A binder for this site has to cover exposed hydrophobic side chains on a helical surface while also accommodating the glutamates, lysine and arginine scattered among them. Burying nonpolar surface is generally favorable, but burying a charge without a partner is costly. The target is a hemerythrin-like domain-containing protein from Pontibacterium, possibly a single domain of it, and the binder is a 68-residue minibinder. All structures and binding outcomes here are computed predictions, not laboratory measurements.

Target sequence: MASLSDDSLTHYWQQVRDTFAEELYTHFLQEEEGFGAVLEGGLKQRFLSDHVQLRDLLQKTDRASILLFAECLKAHVRFEERELFGWLEQHHSRLLAEAFISHS

Starting binder: QRRRRRRYKRWLLFFAQQMLKSGGGNAEETIKRAIKLVKAIFGLISLVDPDDDAEEEAAEIEAALLQQ

Backbone model:
């Protein structure tokens, strides 16, 4: 926390954006295409609103927005790990299994 | 109470696997890029949660990806 100056944080953020912004946008779109049709209610709303918020923050470069992106990203990953994937495993296990097939 | 220490692993592996499916190139280059992405994401998480055990998970994910 105290180890990063404003200049160091901004430089780090620029490198993250230059290197991986396209991958992040693509990842969110692929999740929406893969899971969006089966999600309903509050689970779907949280899933989509997190993606909207993260895409919006990714375009910003001020310290507060960078730190908020990191906080929102952490919360979103935990939401997907703990709530989304669990729900999909219980209700749409084939869809989830197909998304994780890596060696075929 | 003990929390699961693998709080990010499934999500990051899913992300890396999507890169492999949609990457139109050399699988080894895509794996190296996925490792860099995993490290960048854990770097971001460390900005707001420096006491998280994310480095242990990042090392586990890196090892798994290199064995692809």
């Amino acid at each position: 926390m105290a180890s990063l100056s404003d200049d160091s944080l901004t430089h780090y953020w620029q490198q993250v954006r230059d290197t991986f912004a396209e991958e992040l946008y693509t990842h969110f779109l692929q999740e929406e295409e893969g899971f969006g049709a089966v999600l309903e209610g509050g689970l779907k709303q949280r899933f989509l609103s997190d993606h909207v918020q993260l895409r919006d923050l990714l375009q910003k470069t001020d310290r507060a927005s960078i730190l908020l992106f990191a906080e929102c990203l952490k919360a979103h990953v935990r939401f997907e790990e703990r709530e989304l994937f669990g729900w999909l495993e219980q209700h749409h296990s084939r869809l989830l299994a197909e998304a994780f097939i890596s060696h075929s | 109470q003990r929390r699961r220490r693998r709080r990010y692993k499934r999500w990051l592996l899913f992300f890396a696997q999507q890169m492999l499916k949609s990457g139109g190139g050399n699988a080894e280059e895509t794996i190296k890029r996925a490792i860099k992405l995993v490290k960048a994401i854990f770097g971001l998480i460390s900005l707001v949660d420096p006491d998280d055990d994310a480095e242990e998970e990042a090392a586990e994910i890196e090892a798994a990806l290199l064995q692809q």

The binder meets the target mainly through two helices. The first lies against target H27, E81 and F85, and the second runs past target F20 toward K74. Each mutant is compared with the template, the best design up to that point. Edited residues always belong to the binder, and their contact partners to the target.

## Mutant 1: R5P

Binder R5, in the N-terminal loop, has no lasting contact with the target. The mutant ranks about level with the template, which stays. Proline finds no partner either, so its stiffer backbone and lack of charge seem to matter little here.

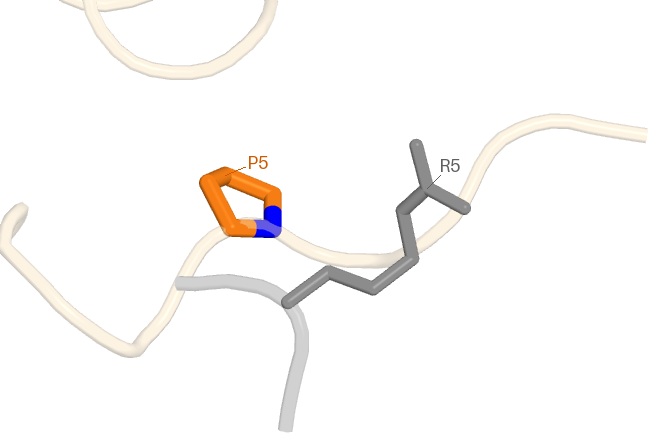
R5P, with the old binder overlaid on the new pose, the old side chain gray, the new one orange, and no target residue (blue in close-ups) near enough to draw. Only one of the repeated predictions is pictured each time, with dashes for its possible hydrogen bonds; the text follows the consensus of the predictions, so the two can differ.

## Mutant 2: F14L

F14, on the first helix, rests against target H27, E31, F35, A99 and F100. Predicted binding is essentially unchanged, and the edit is not kept. Leucine reaches the same residues, suggesting that hydrophobic bulk can serve here without an aromatic ring.

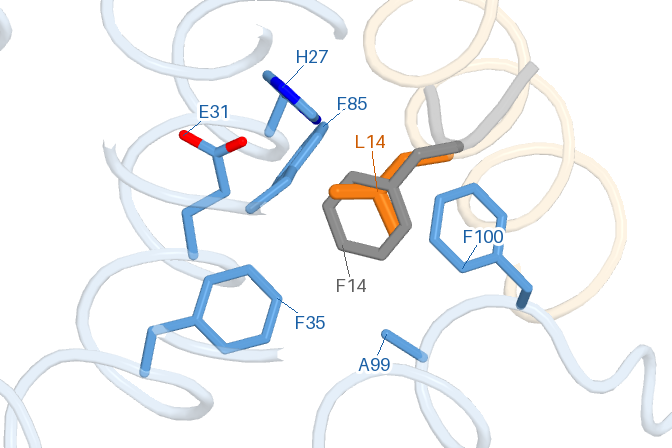
F14L beside target H27, E31, F35, F85, A99 and F100.

## Mutant 3: K21Y

K21, farther along that helix, only grazes target A99. This mutant scores about the same as the template and is set aside. Tyrosine leans on S102 in the target's C-terminal tail, a peripheral contact that apparently adds little.

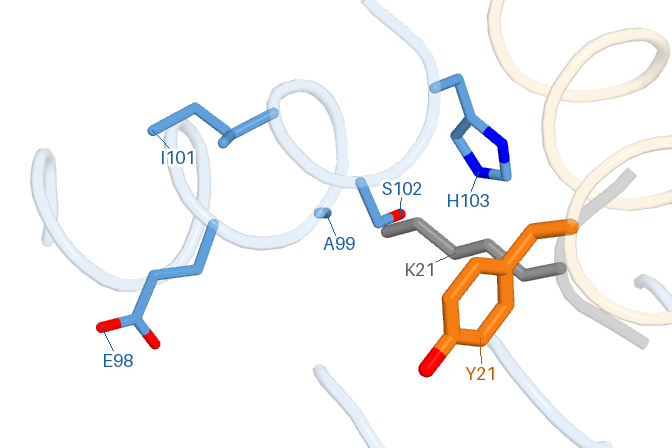
K21Y near target A99, I101, S102 and H103.

## Mutant 4: D49K

D49, in the loop after the second helix, forms a salt bridge with target K74. The mutant ranks worse and is dropped. The new lysine hardly reaches K74, and replacing an attractive charge pair with a repulsive one is the likely cost.

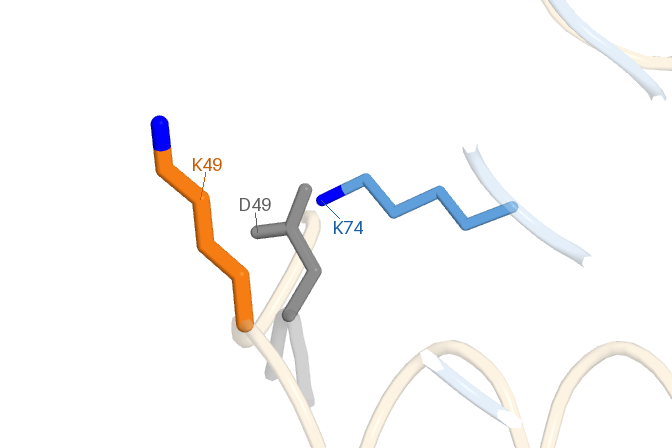
D49K beside target K74.

## Mutant 5: D49E

The same aspartate, paired with target K74, now becomes glutamate. The ranking holds steady, so D49 stays. Glutamate keeps the bridge and adds one to target R78. Taken with D49K, this suggests that negative charge matters more than reach.

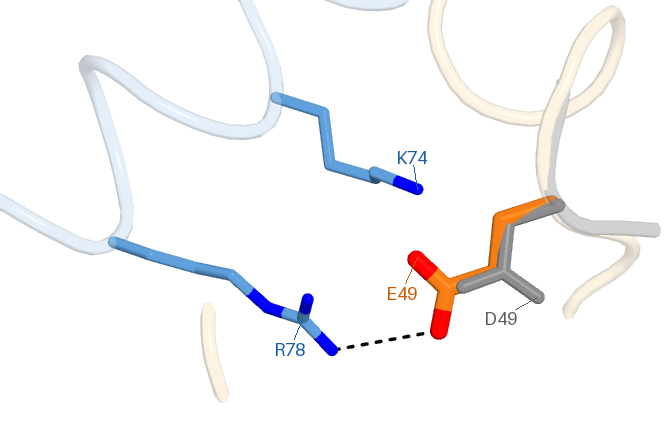
D49E with target K74 and R78.

## Mutant 6: K36I

K36, on the second helix, lies against target F20. The mutant scores on a par with the template and is not adopted. Isoleucine leaves F20 and merely brushes T19, so the lysine's contact appears dispensable.

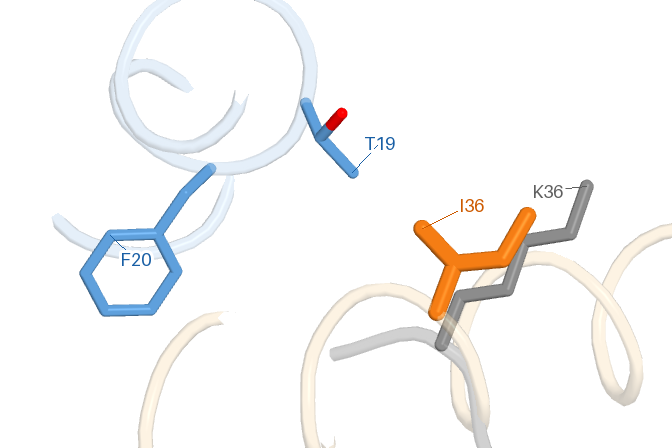
K36I near target T19 and F20.

## Mutant 7: R10D+S22R

On the first helix, R10 contacts target E81 and F85 and bridges to E89, while S22 skims Q30. Together the edits are predicted to impair binding, and both are discarded. R22 gains a salt bridge to target E23 and touches T26, but D10 retains only a glancing contact with E81. An acid among glutamates is a plausible culprit, although neither edit is tested alone.

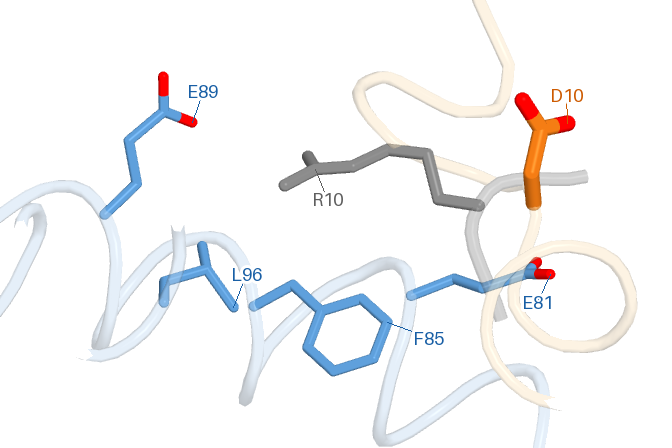
R10D with target E81, F85, E89 and L96.

## Mutant 8: K21N

K21, with its faint contact to target A99, becomes asparagine. The mutant ranks better and becomes the template. Asparagine touches A99 just as lightly, so the contacts do not explain the gain.

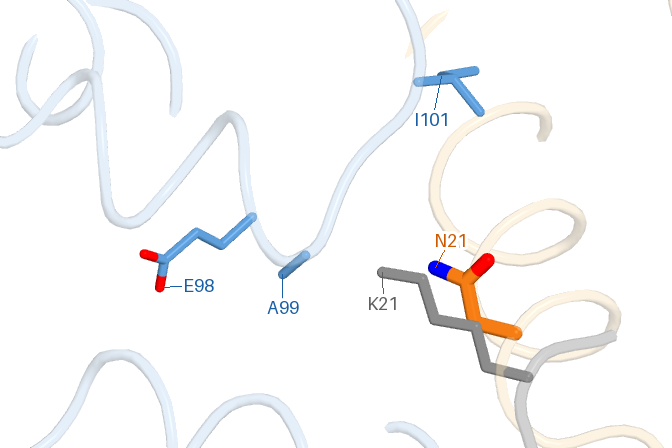
K21N near target E98, A99 and I101.

## Mutant 9: L13F+R33E

L13, on the first helix, has no regular partner. R33, on the second, forms a salt bridge with target E23 and hydrogen-bonds to the backbone of T19. The pair scores far below the template and is dropped. F13 still has no partner, and E33 loses both polar interactions. Charge reversal near E23 is the likelier cause, but an effect of F13 on the binder's fold cannot be excluded.

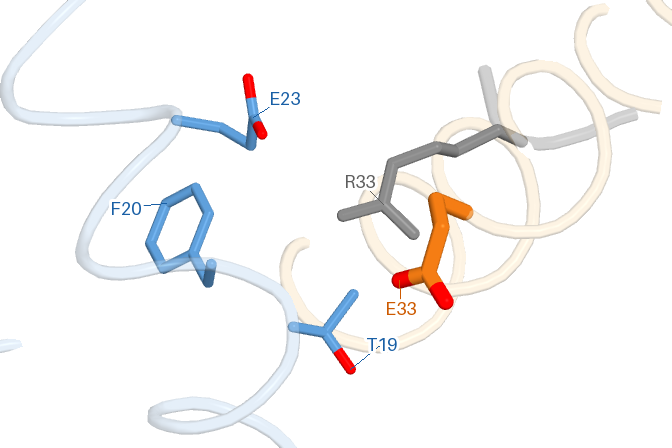
R33E with target T19, F20 and E23.

## Mutant 10: R6S

R6, in the N-terminal loop, sits at the fringe of target R78 and E81. The prediction hardly moves, and the template keeps its arginine. Serine makes no persistent contact, but in this pose there seems little to lose.

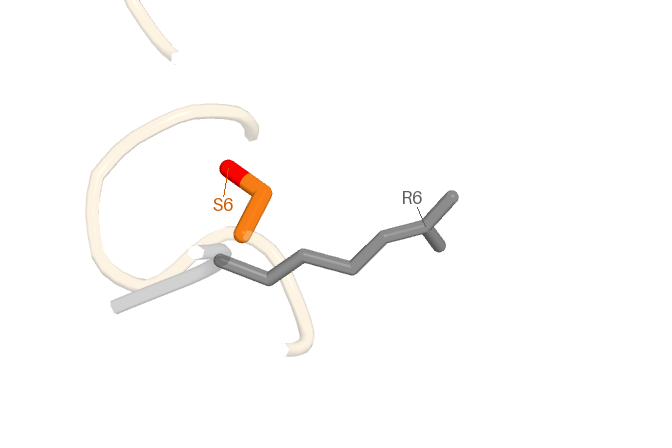
R6S, with no target residue near enough to draw.

## Mutant 11: N21Y+K36L

N21 grazes target A99, and K36 rests on F20. This combination ranks worse and is not carried forward. Y21 meets target H103, while L36 keeps the F20 contact. Tyrosine earlier only matched lysine at position 21, so the mutant may simply surrender asparagine's advantage, though K36L could contribute.

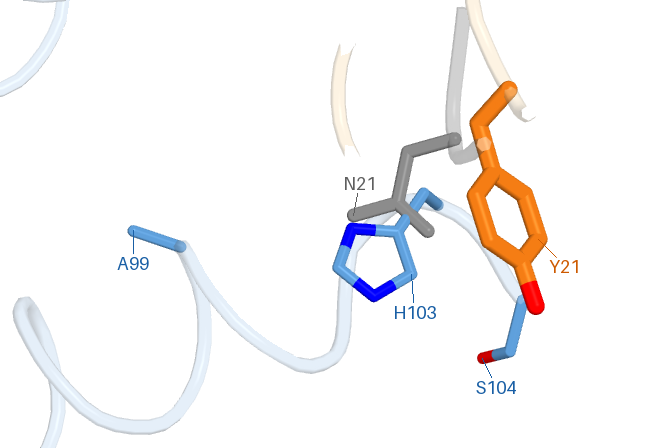
N21Y near target A99, H103 and S104.

## Mutant 12: Q17R+K36E

Q17, on the first helix, lightly touches target F100 and I101, and K36 lies on F20. The mutant ties roughly with the template, which is retained. R17 settles against F100 and hydrogen-bonds to its backbone, and E36 still contacts F20. Both substitutions seem tolerated, unless their effects cancel.

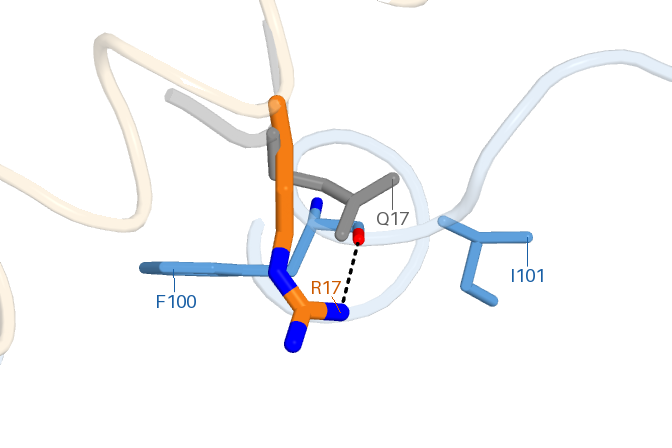
Q17R beside target F100 and I101.

## Mutant 13: Q17F

Q17, at the edge of target F100 and I101, now becomes aromatic. The mutant ranks far worse and is discarded. Phenylalanine finds no stable partner, and the binder shifts, losing the contact of its F15 with target E23 and backbone hydrogen bonds to target E81 and Y12. The damage seems to involve the whole pose.

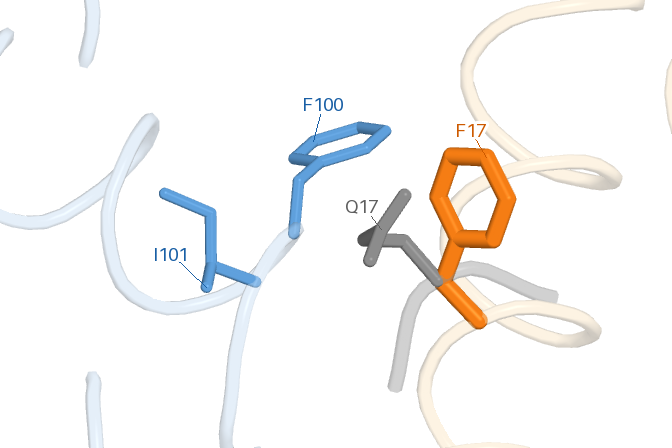
Q17F near target F100 and I101.

## Mutant 14: W11P

W11, near the start of the first helix, contacts target H27, V77, E80, E81 and F85, with hydrogen bonds to E80 and E81. The edit is predicted to improve binding and joins K21N in the template. Proline gives up H27 and those hydrogen bonds but keeps the other packing. Meanwhile binder R6 gains a salt bridge to E81, and binder R10 a hydrogen bond to its backbone. Proline often suits a helix's first turn, and it may help position these arginines.

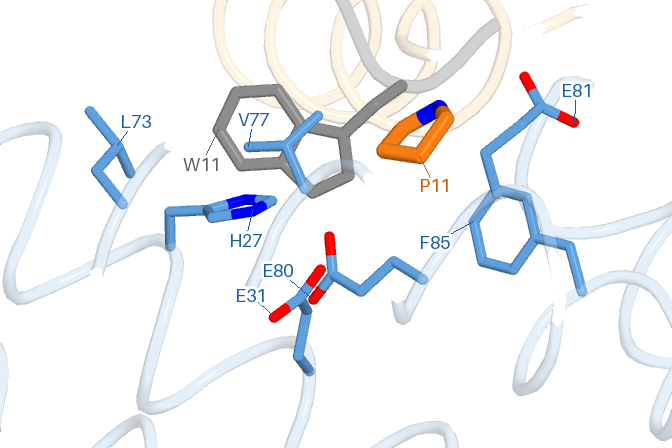
W11P with target H27, V77, E80, E81 and F85.

## Mutant 15: R6S+I45F

R6 now pairs with target E81, and I45, on the second helix, lies against K74. The mutant scores below the template, so neither edit stays. F45 spreads across target L73, K74 and V77, but S6 loses the salt bridge. R6S was harmless before that bridge existed and may be costly now. Crowding by phenylalanine is another possibility.

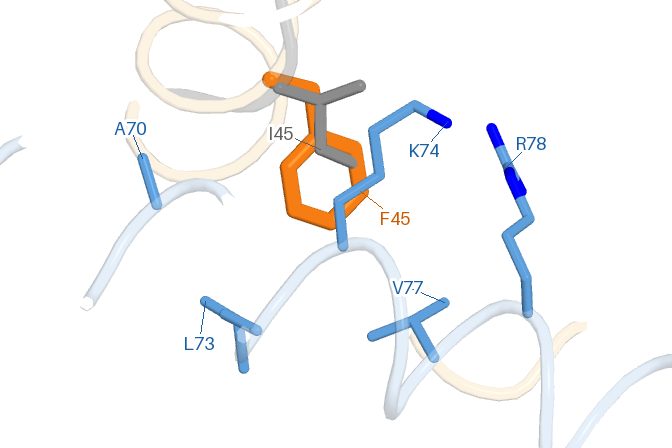
I45F with target L73, K74, V77 and R78.

## Mutant 16: K36N+L37V

K36 and L37, neighbors on the second helix, both rest on target F20. The mutant ranks better, and both edits enter the template. N36 only brushes target T19, while V37 contacts F20 and E23. Binder F15 and I41 also reach F20, and binder L44 trades target Y12 for V16. The smaller side chains may let the helices repack around F20, but neither edit can take the credit alone.

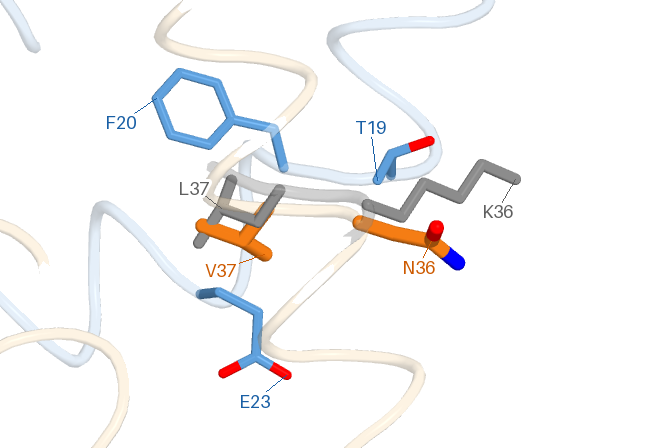
K36N+L37V with target T19, F20 and E23.

## Mutant 17: Q17L

In this template, Q17 lies against target F100. The edit is predicted to impair binding severely and is dropped. Leucine touches both F100 and H103, yet binder R6 loses its bridge to target E81. With phenylalanine also faring badly and arginine tolerated alongside K36E, position 17 seems to need a polar side chain.

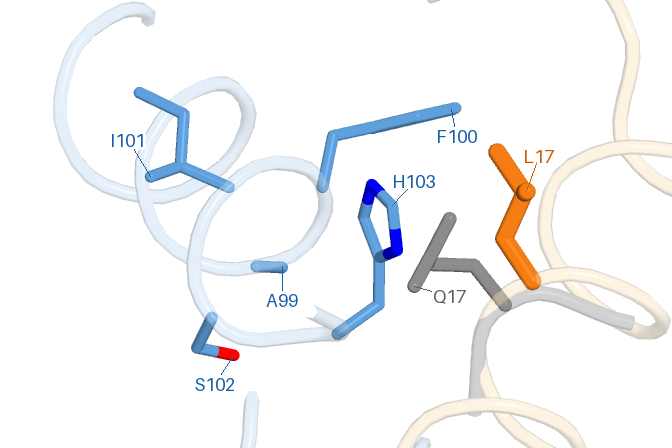
Q17L near target A99, F100, I101 and H103.

## Mutant 18: F15S

F15, on the first helix, sits among target F20, E23, L24 and H27. The mutant scores far below the template and is set aside. Serine hydrogen-bonds to H27 but loses the other partners, and the pose shifts. A small polar group probably cannot replace the surface that the ring buries.

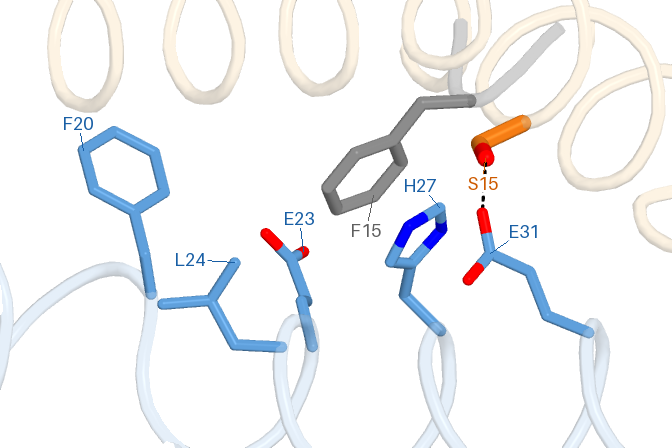
F15S with target F20, E23, L24 and H27.

## Mutant 19: L47S

L47, late in the second helix, nestles against target M1, L9 and L67. This mutant ranks far worse, leaving the template unchanged. Serine keeps only M1, and the distant bridge from binder R6 to target E81 disappears too. Leucine likely anchors this end of the interface through hydrophobic packing.

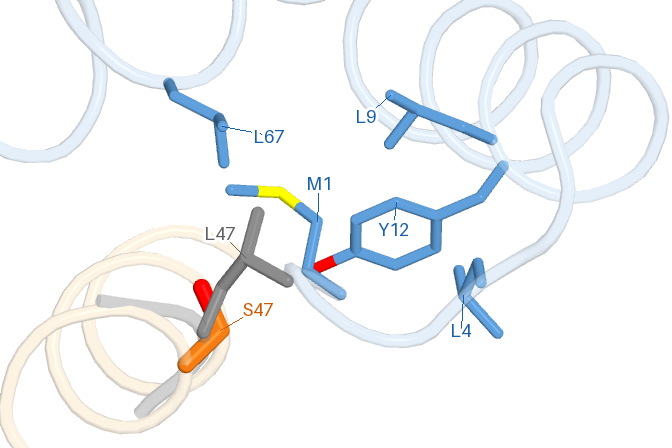
L47S with target M1, L4, L9, Y12 and L67.

## The resulting design

The best design is mutant 16, which carries W11P+K21N+K36N+L37V. It ranks far better than the starting binder, and its interface is predicted with confidence.

Final binder: QRRRRRRYKRPLLFFAQQMLNSGGGNAEETIKRAINVVKAIFGLISLVDPDDDAEEEAAEIEAALLQQ

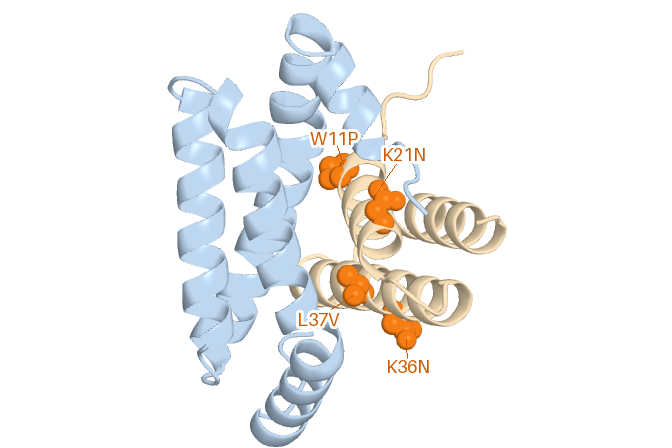
The final complex, with the target pale blue, the binder pale orange and the side chains that differ from the start as orange spheres.

## What this target wants

The predictions favor hydrophobic anchors on both helices: binder F15 against target F20 and L24, and binder L47 against target L9 and L67. Binder position 14, facing target F35 and F100, accepts phenylalanine or leucine. Proline is preferred to tryptophan at position 11, and N36 with V37 is favored as a pair near target F20.

Around this core, the predictions favor complementary charges. Binder D49, or glutamate in its place, suits target K74. Binder R6 and R10 face target E81, R10 also reaches E89, and binder R33 pairs with target E23, although the evidence for these arginines comes from combined edits. Beside the target's tail, polar residues fare best: glutamine or possibly arginine at binder position 17, and asparagine at 21, which in the final model hydrogen-bonds to the backbone of target I101 and H103.

The changes to avoid are shrinking the anchors to serine, reversing paired charges and making position 17 hydrophobic. Extra contacts alone are a poor guide, and the predictions favor side chains that also preserve the fit of the rest of the binder.